Mutations in a minibinder designed against CyaY

A tryptophan set in a β-strand marks the binding site on the iron donor protein CyaY from Rhodospirillaceae. A 75-residue minibinder lies against this strand and its neighbors through helices 1 and 3. All structures and outcomes here come from computation and remain untested predictions.

Target sequence: MSLDENRFITLADQLIERIADAVEDNLETADADIQSGILTITVPGLGQYVINKHTPNREIWVSSPKSGAYHFAHRDGAWVSTRDAAVVLAPLLSAELGVAV

Starting binder sequence: MSEREEFERAFEFFFAAFLPFALRRGVDEEKVRREYEELRERLKGKPPEERFWEMFEVHERLVDEVKAEAARRAQ

Folding the sequences together gives this model.
């Protein structure tokens, strides 16, 4: 783990807030709420996403009601799945939600 | 909101996310509920952050198991 903790927290918090704002701006039927650092996105007809930091691993953990669970690590300005480098967080959510996040 | 209430809310969110996913793939609802109740009991007394991360890890394992089973059926 080469990313220092404070930098990770800054980047992860920026991402989480950006996702919440994008959902509120672009997906009128959904509700995005951040409580205790955990982002929950409730989408009628689809279910609930849960997005949180895992600081020890420098990862963002995502539960999707549509496709399951992911661990994302920061690589070159993007958040990339640790299990599948073809999976990038923002494109994944954008495709599942049908709006740009 | 108390730590207990935050934990129960997070637990309910994971359960609510996983149960429909599992049922669509043929997993027995009673099995899912049993796994989650056992998890709830195991996490009592752990720090709040560790409870959340452990809940997520179990949720992830169960998702992986459901996906693997579905893949075997499709062969």
């Amino acid at each position: 783990m080469s990313l220092d903790e404070n930098r990770f927290i800054t980047l992860a918090d920026q991402l989480i807030e950006r996702i919440a704002d994008a959902v509120e701006d672009n997906l009128e039927t959904a509700d995005a709420d951040i409580q205790s650092g955990i982002l929950t996105i409730t989408v009628p007809g689809l279910g609930q996403y849960v997005i949180n930091k895992h600081t020890p691993n420098r990862e963002i953990w995502v539960s999707s009601p549509k496709s399951g669970a992911y661990h994302f690590a920061h690589r070159d300005g993007a958040w990339v799945s640790t299990r599948d480098a073809a999976v990038v967080l923002a494109p994944l959510l954008s495709a599942e939600l049908g709006v740009a996040v | 909101m108390s730590e207990r209430e935050e934990f129960e809310r997070a637990f309910e969110f994971f359960f609510a996310a996983f149960l429909p996913f599992a049922l669509r793939r043929g997993v027995d609802e009673e099995k899912v509920r049993r796994e989650y109740e056992e998890l709830r009991e195991r996490l009592k007394g752990k720090p709040p952050e560790e409870r959340f991360w452990e809940m997520f890890e179990v949720h992830e394992r169960l998702v992986d198991e459901v996906k693997a089973e579905a893949a075997r059926r499709a062969q």

Each design mutates the parent sequence, the best binder up to that point, and is compared with it.

Design 1. F to R at position 21, in helix 1, is predicted to be neutral. The phenylalanine rests against target K66, S67 and G68, whereas arginine hydrogen-bonds to the backbone of target P65. Binder R24 loses its own bond to that backbone, so the exchange may bring no net gain. The parent sequence is retained.

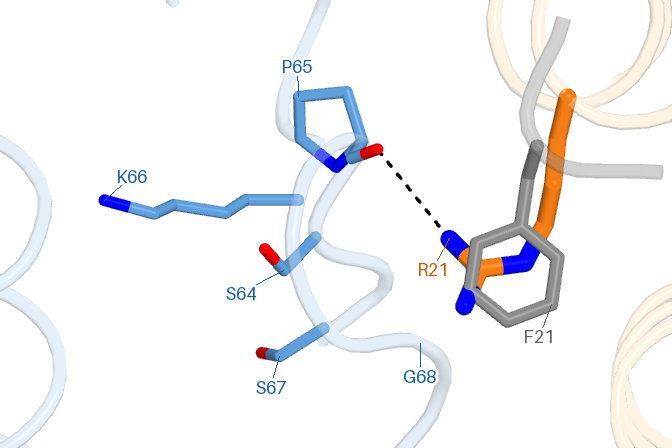
F to R at position 21 near target P65, K66, S67 and G68, with the old side chain gray, the new one orange and the target blue. Each close-up shows one of several predicted models, with close polar atoms joined by dashes; the text counts only contacts that most of the models share.

Design 2. E to L at position 60, in helix 3, is predicted to be strongly deleterious and is discarded. The glutamate contacts target A69, hydrogen-bonds to H71 and forms a salt bridge with R83. Leucine can make neither polar interaction, which may be why no reliable binding pose emerges.

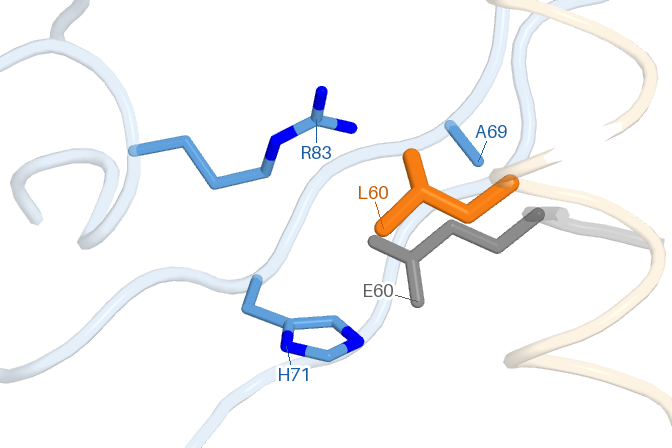
E to L at position 60, with target A69, H71 and R83.

Design 3. A deleterious effect is predicted for A to E at position 17, in helix 1. The alanine only grazes target Q48, S63 and P65. The mutant cannot be placed with confidence, possibly because this space is too tight for a long, charged side chain. It is dropped.

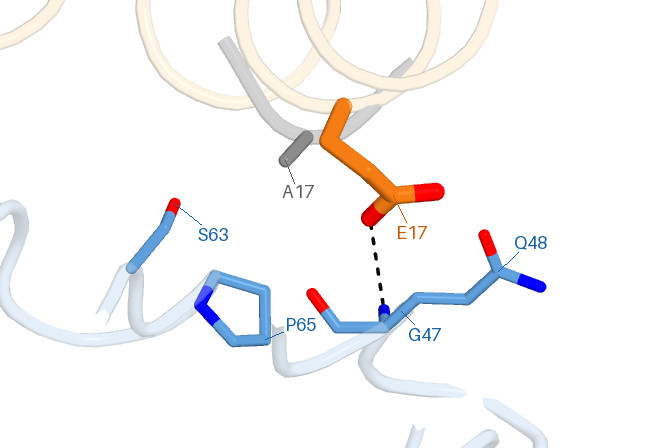
A to E at position 17, with target Q48, S63 and P65.

Design 4. F to S at position 56, in helix 3, is predicted to be deleterious and is not kept. The ring lies against target W61, V62, S63 and A69. Serine is probably too small to cover this surface, and the modelled complex becomes uncertain.

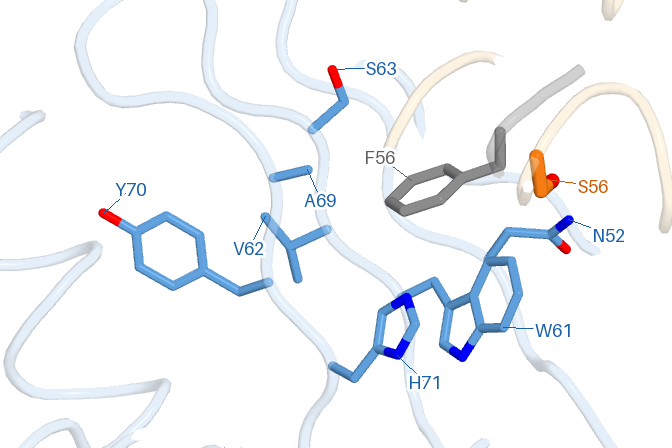
F to S at position 56, with target W61, V62, S63 and A69.

Design 5. Together, A to K at position 17 and E to T at position 57 are predicted to be deleterious, and both are dropped. No dependable pose results. Lysine may crowd position 17, as suspected for glutamate, but binder E57 in helix 3 contacts target W61, so either mutation could be responsible.

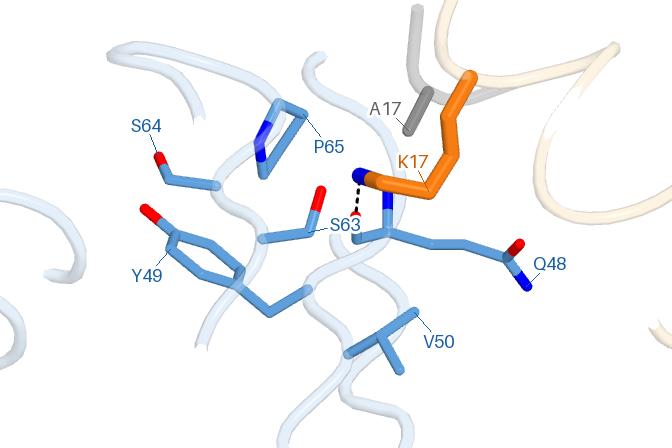
A to K at position 17, with target Q48, V50, S63 and P65.

Design 6. Combining W to Q at position 53 with D to E at position 64, both in helix 3, is predicted to be deleterious. In the parent sequence, the tryptophan hydrogen-bonds to the backbone of target K53 and lies against H54, P56 and W61, while the aspartate pairs with target R83. Losing the ring or lengthening the acid could account for the uncertain pose. Neither is kept.

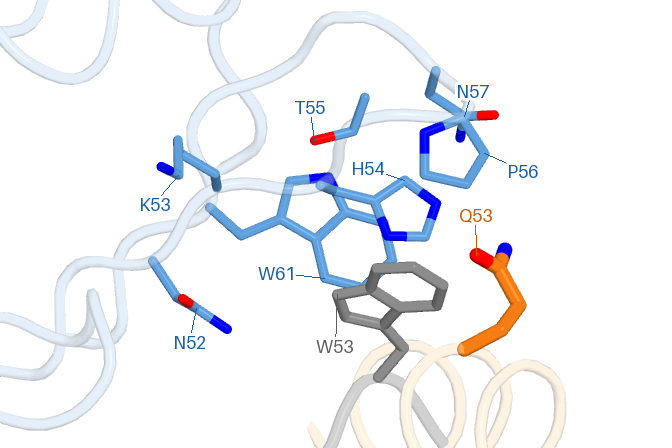
W to Q at position 53, with target K53, H54, P56 and W61.

Design 7. W to Y at position 53 is predicted to be neutral. Tyrosine keeps contact with target H54 and P56 but not with W61 or the K53 backbone, and binder F56 loses target A69. A smaller aromatic ring appears sufficient here, although the parent sequence stays unchanged.

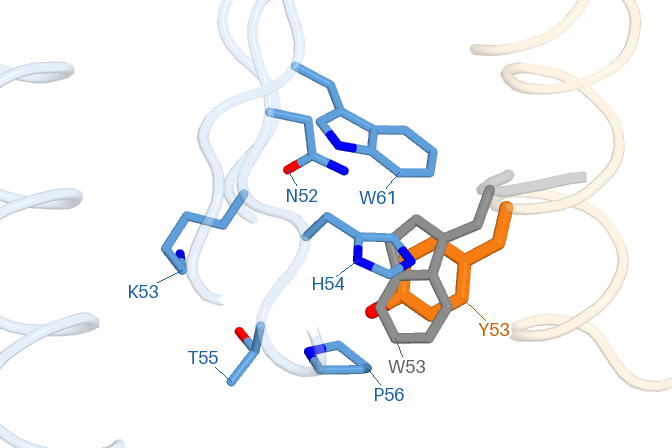
W to Y at position 53, with target K53, H54, P56 and W61.

Design 8. For E to D at position 60, the prediction is deleterious. Aspartate preserves the charge but yields no trustworthy pose, perhaps because it is too short to engage target H71 and R83. Glutamate is retained.

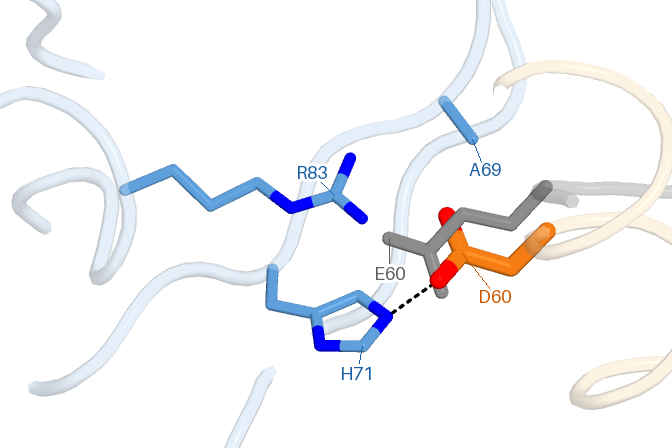
E to D at position 60, with target A69, H71 and R83.

Design 9. F to A at position 13, in helix 1, together with E to W at position 60, is predicted to be beneficial. Alanine only brushes target T40 and Q48, where phenylalanine packed. Tryptophan trades the glutamate's polar bonds for packing against target A69, Y70, H71 and R83.

Elsewhere, binder F14 reaches target S63, binder P20 meets target P65, and binder F21 gains a backbone hydrogen bond with P65. Binder F21 loses target K66, and binder F56 loses target S63 and A69. Helix 1 may settle differently without the ring, but this design cannot separate the mutations. It becomes the parent sequence.

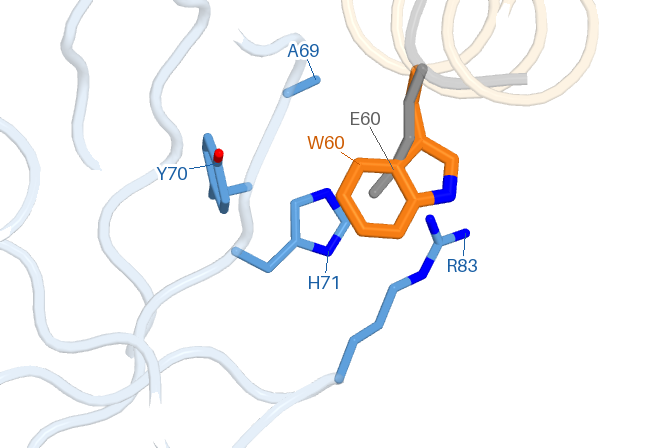
E to W at position 60, with target A69, Y70, H71 and R83.

Design 10. A to Q at position 10, in helix 1, is predicted to be strongly deleterious and is discarded. Glutamine packs against target I38, which alanine scarcely reaches. The contacts do not explain the loss, though placing a polar amide against a hydrophobic side chain may be costly.

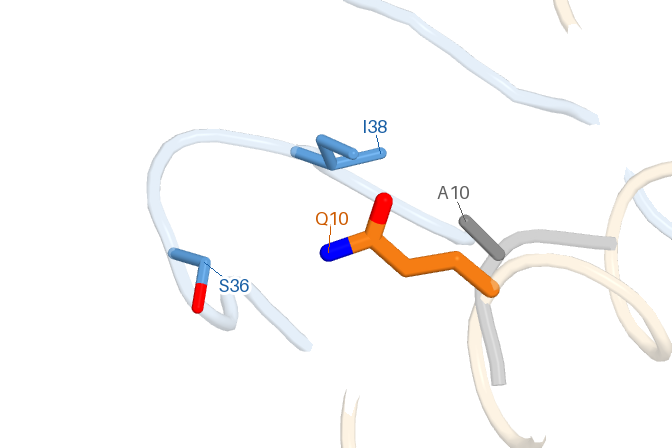
A to Q at position 10, with target S36 and I38.

Design 11. A beneficial effect is predicted for A to S at position 17. Where alanine makes only glancing contact, serine hydrogen-bonds to the backbone of target Q48 and to target S63. Its hydroxyl seems to fit a polar niche too small for glutamate or lysine. This design is the new parent sequence.

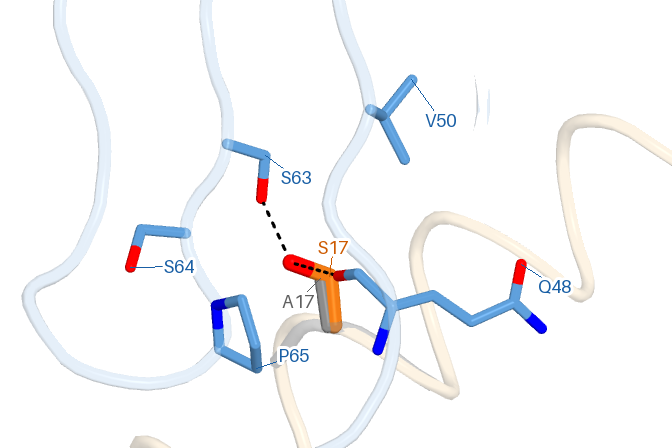
A to S at position 17, with target Q48, S63, S64 and P65.

Design 12. The reversion W to E at position 60 is predicted to be neutral. Glutamate contacts target A69 and hydrogen-bonds to H71, but lacks the tryptophan's packing with Y70 and R83, and binder V63 loses target A69. This suggests that the gain in design 9 owes more to A13, although the parent sequence now also carries S17. Tryptophan stays.

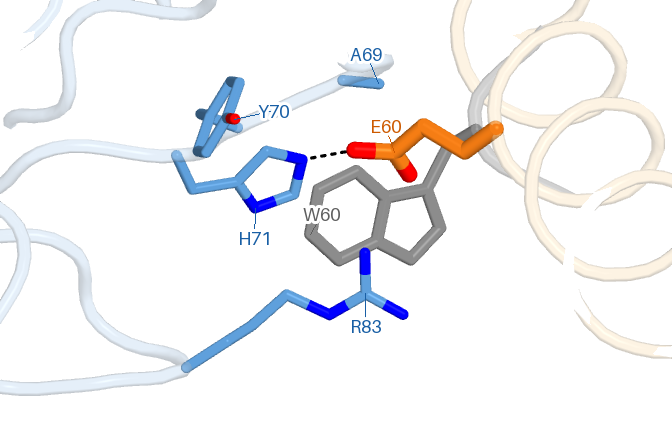
W to E at position 60, with target A69, Y70, H71 and R83.

Design 13. A to V at position 16, in helix 1, is predicted to be deleterious and is not adopted. Valine packs against target G47 and Q48, and binder F56 regains target S63, but the alanine's backbone hydrogen bond with Q48 disappears. The branched side chain may hold the helix away from the strand.

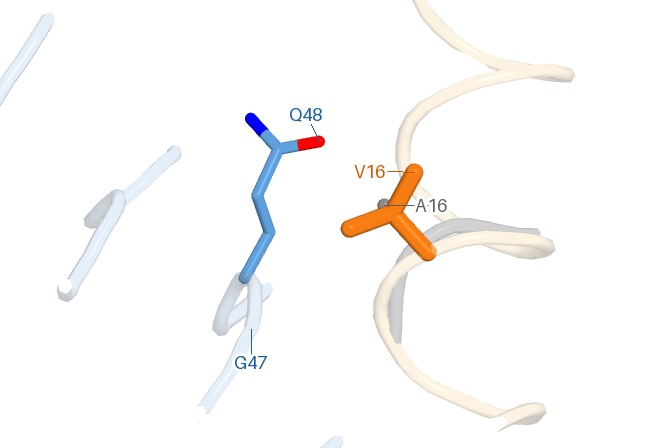
A to V at position 16, with target G47 and Q48.

Design 14. P to F at position 20, paired with F to R at position 21, is predicted to be strongly deleterious. In the parent sequence, the proline sits against target L46 and P65, and the phenylalanine against P65, S67 and G68. The mutant has no reliable pose. Arginine alone was neutral in design 1, which casts suspicion on the bulk at position 20, but that parent sequence differed. Both mutations are dropped.

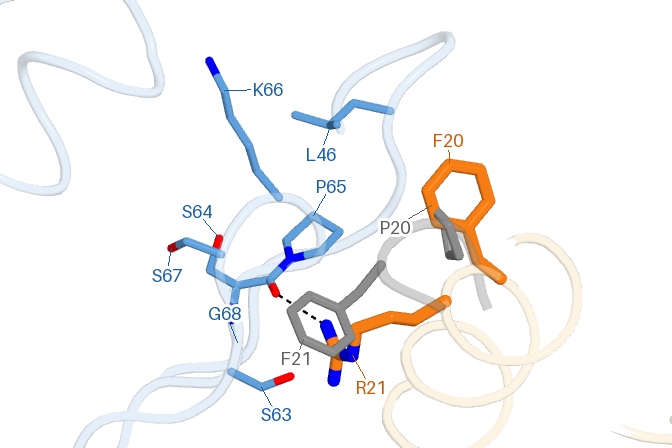
P to F at position 20 and F to R at position 21, with target L46, P65, S67 and G68.

Design 15. F to W at position 56 is predicted to be strongly beneficial. Tryptophan preserves packing with target W61 and V62, extends it to S63 and hydrogen-bonds to N52, while binder F14 loses target S63. The larger ring and its NH donor probably suit a surface that serine leaves uncovered. This becomes the parent sequence.

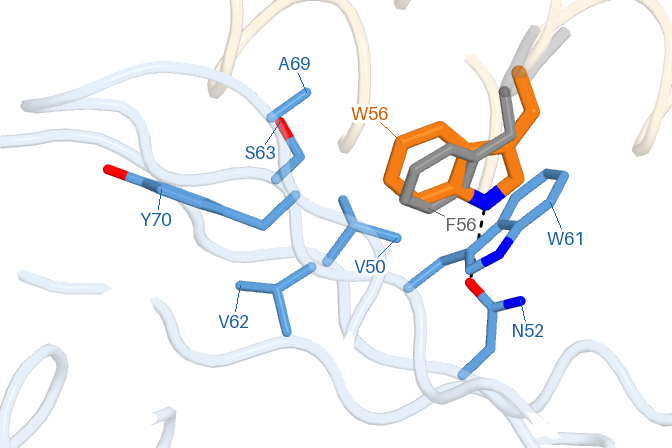
F to W at position 56, with target N52, W61, V62 and S63.

Design 16. The prediction for R to Y at position 25, in helix 1, is neutral. Arginine hydrogen-bonds to the backbone of target K66, whereas tyrosine makes no persistent contact, so that bond appears dispensable. The parent sequence is retained.

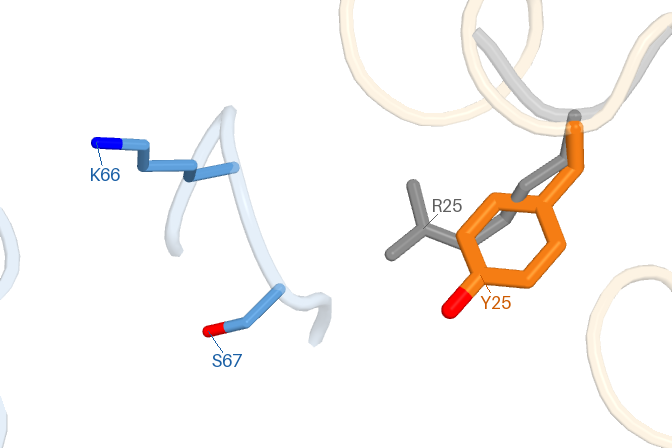
R to Y at position 25, with target K66 and S67.

The best binder overall is design 15, which carries A13, S17, W56 and W60. It is predicted to be far better than the starting binder, and its interface is modelled with confidence.

Final binder sequence: MSEREEFERAFEAFFASFLPFALRRGVDEEKVRREYEELRERLKGKPPEERFWEMWEVHWRLVDEVKAEAARRAQ

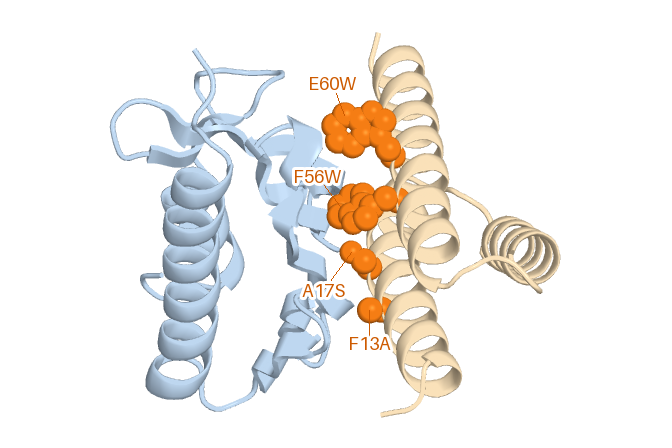
The final complex, with the target pale blue, the binder pale orange and side chains that differ from the start as orange spheres.

On helix 3, the predictions favor tryptophan at binder position 56, covering target W61, V62 and S63 and hydrogen-bonding to N52. Position 53 accepts tryptophan or tyrosine beside target H54. Position 60, facing target H71 and R83, accepts tryptophan or glutamate. Binder D64 retains its salt bridge with target R83, though its contribution is not tested alone.

On helix 1, the predictions favor small side chains: alanine at 10 and 16, probably alanine at 13, and serine at 17 to bond with target Q48 and S63. Proline at 20 and phenylalanine at 21 pack against target P65, while position 25 appears tolerant. They disfavor glutamine at 10, valine at 16, long charged residues at 17, serine at 56, leucine or aspartate at 60, and possibly a bulky ring at 20.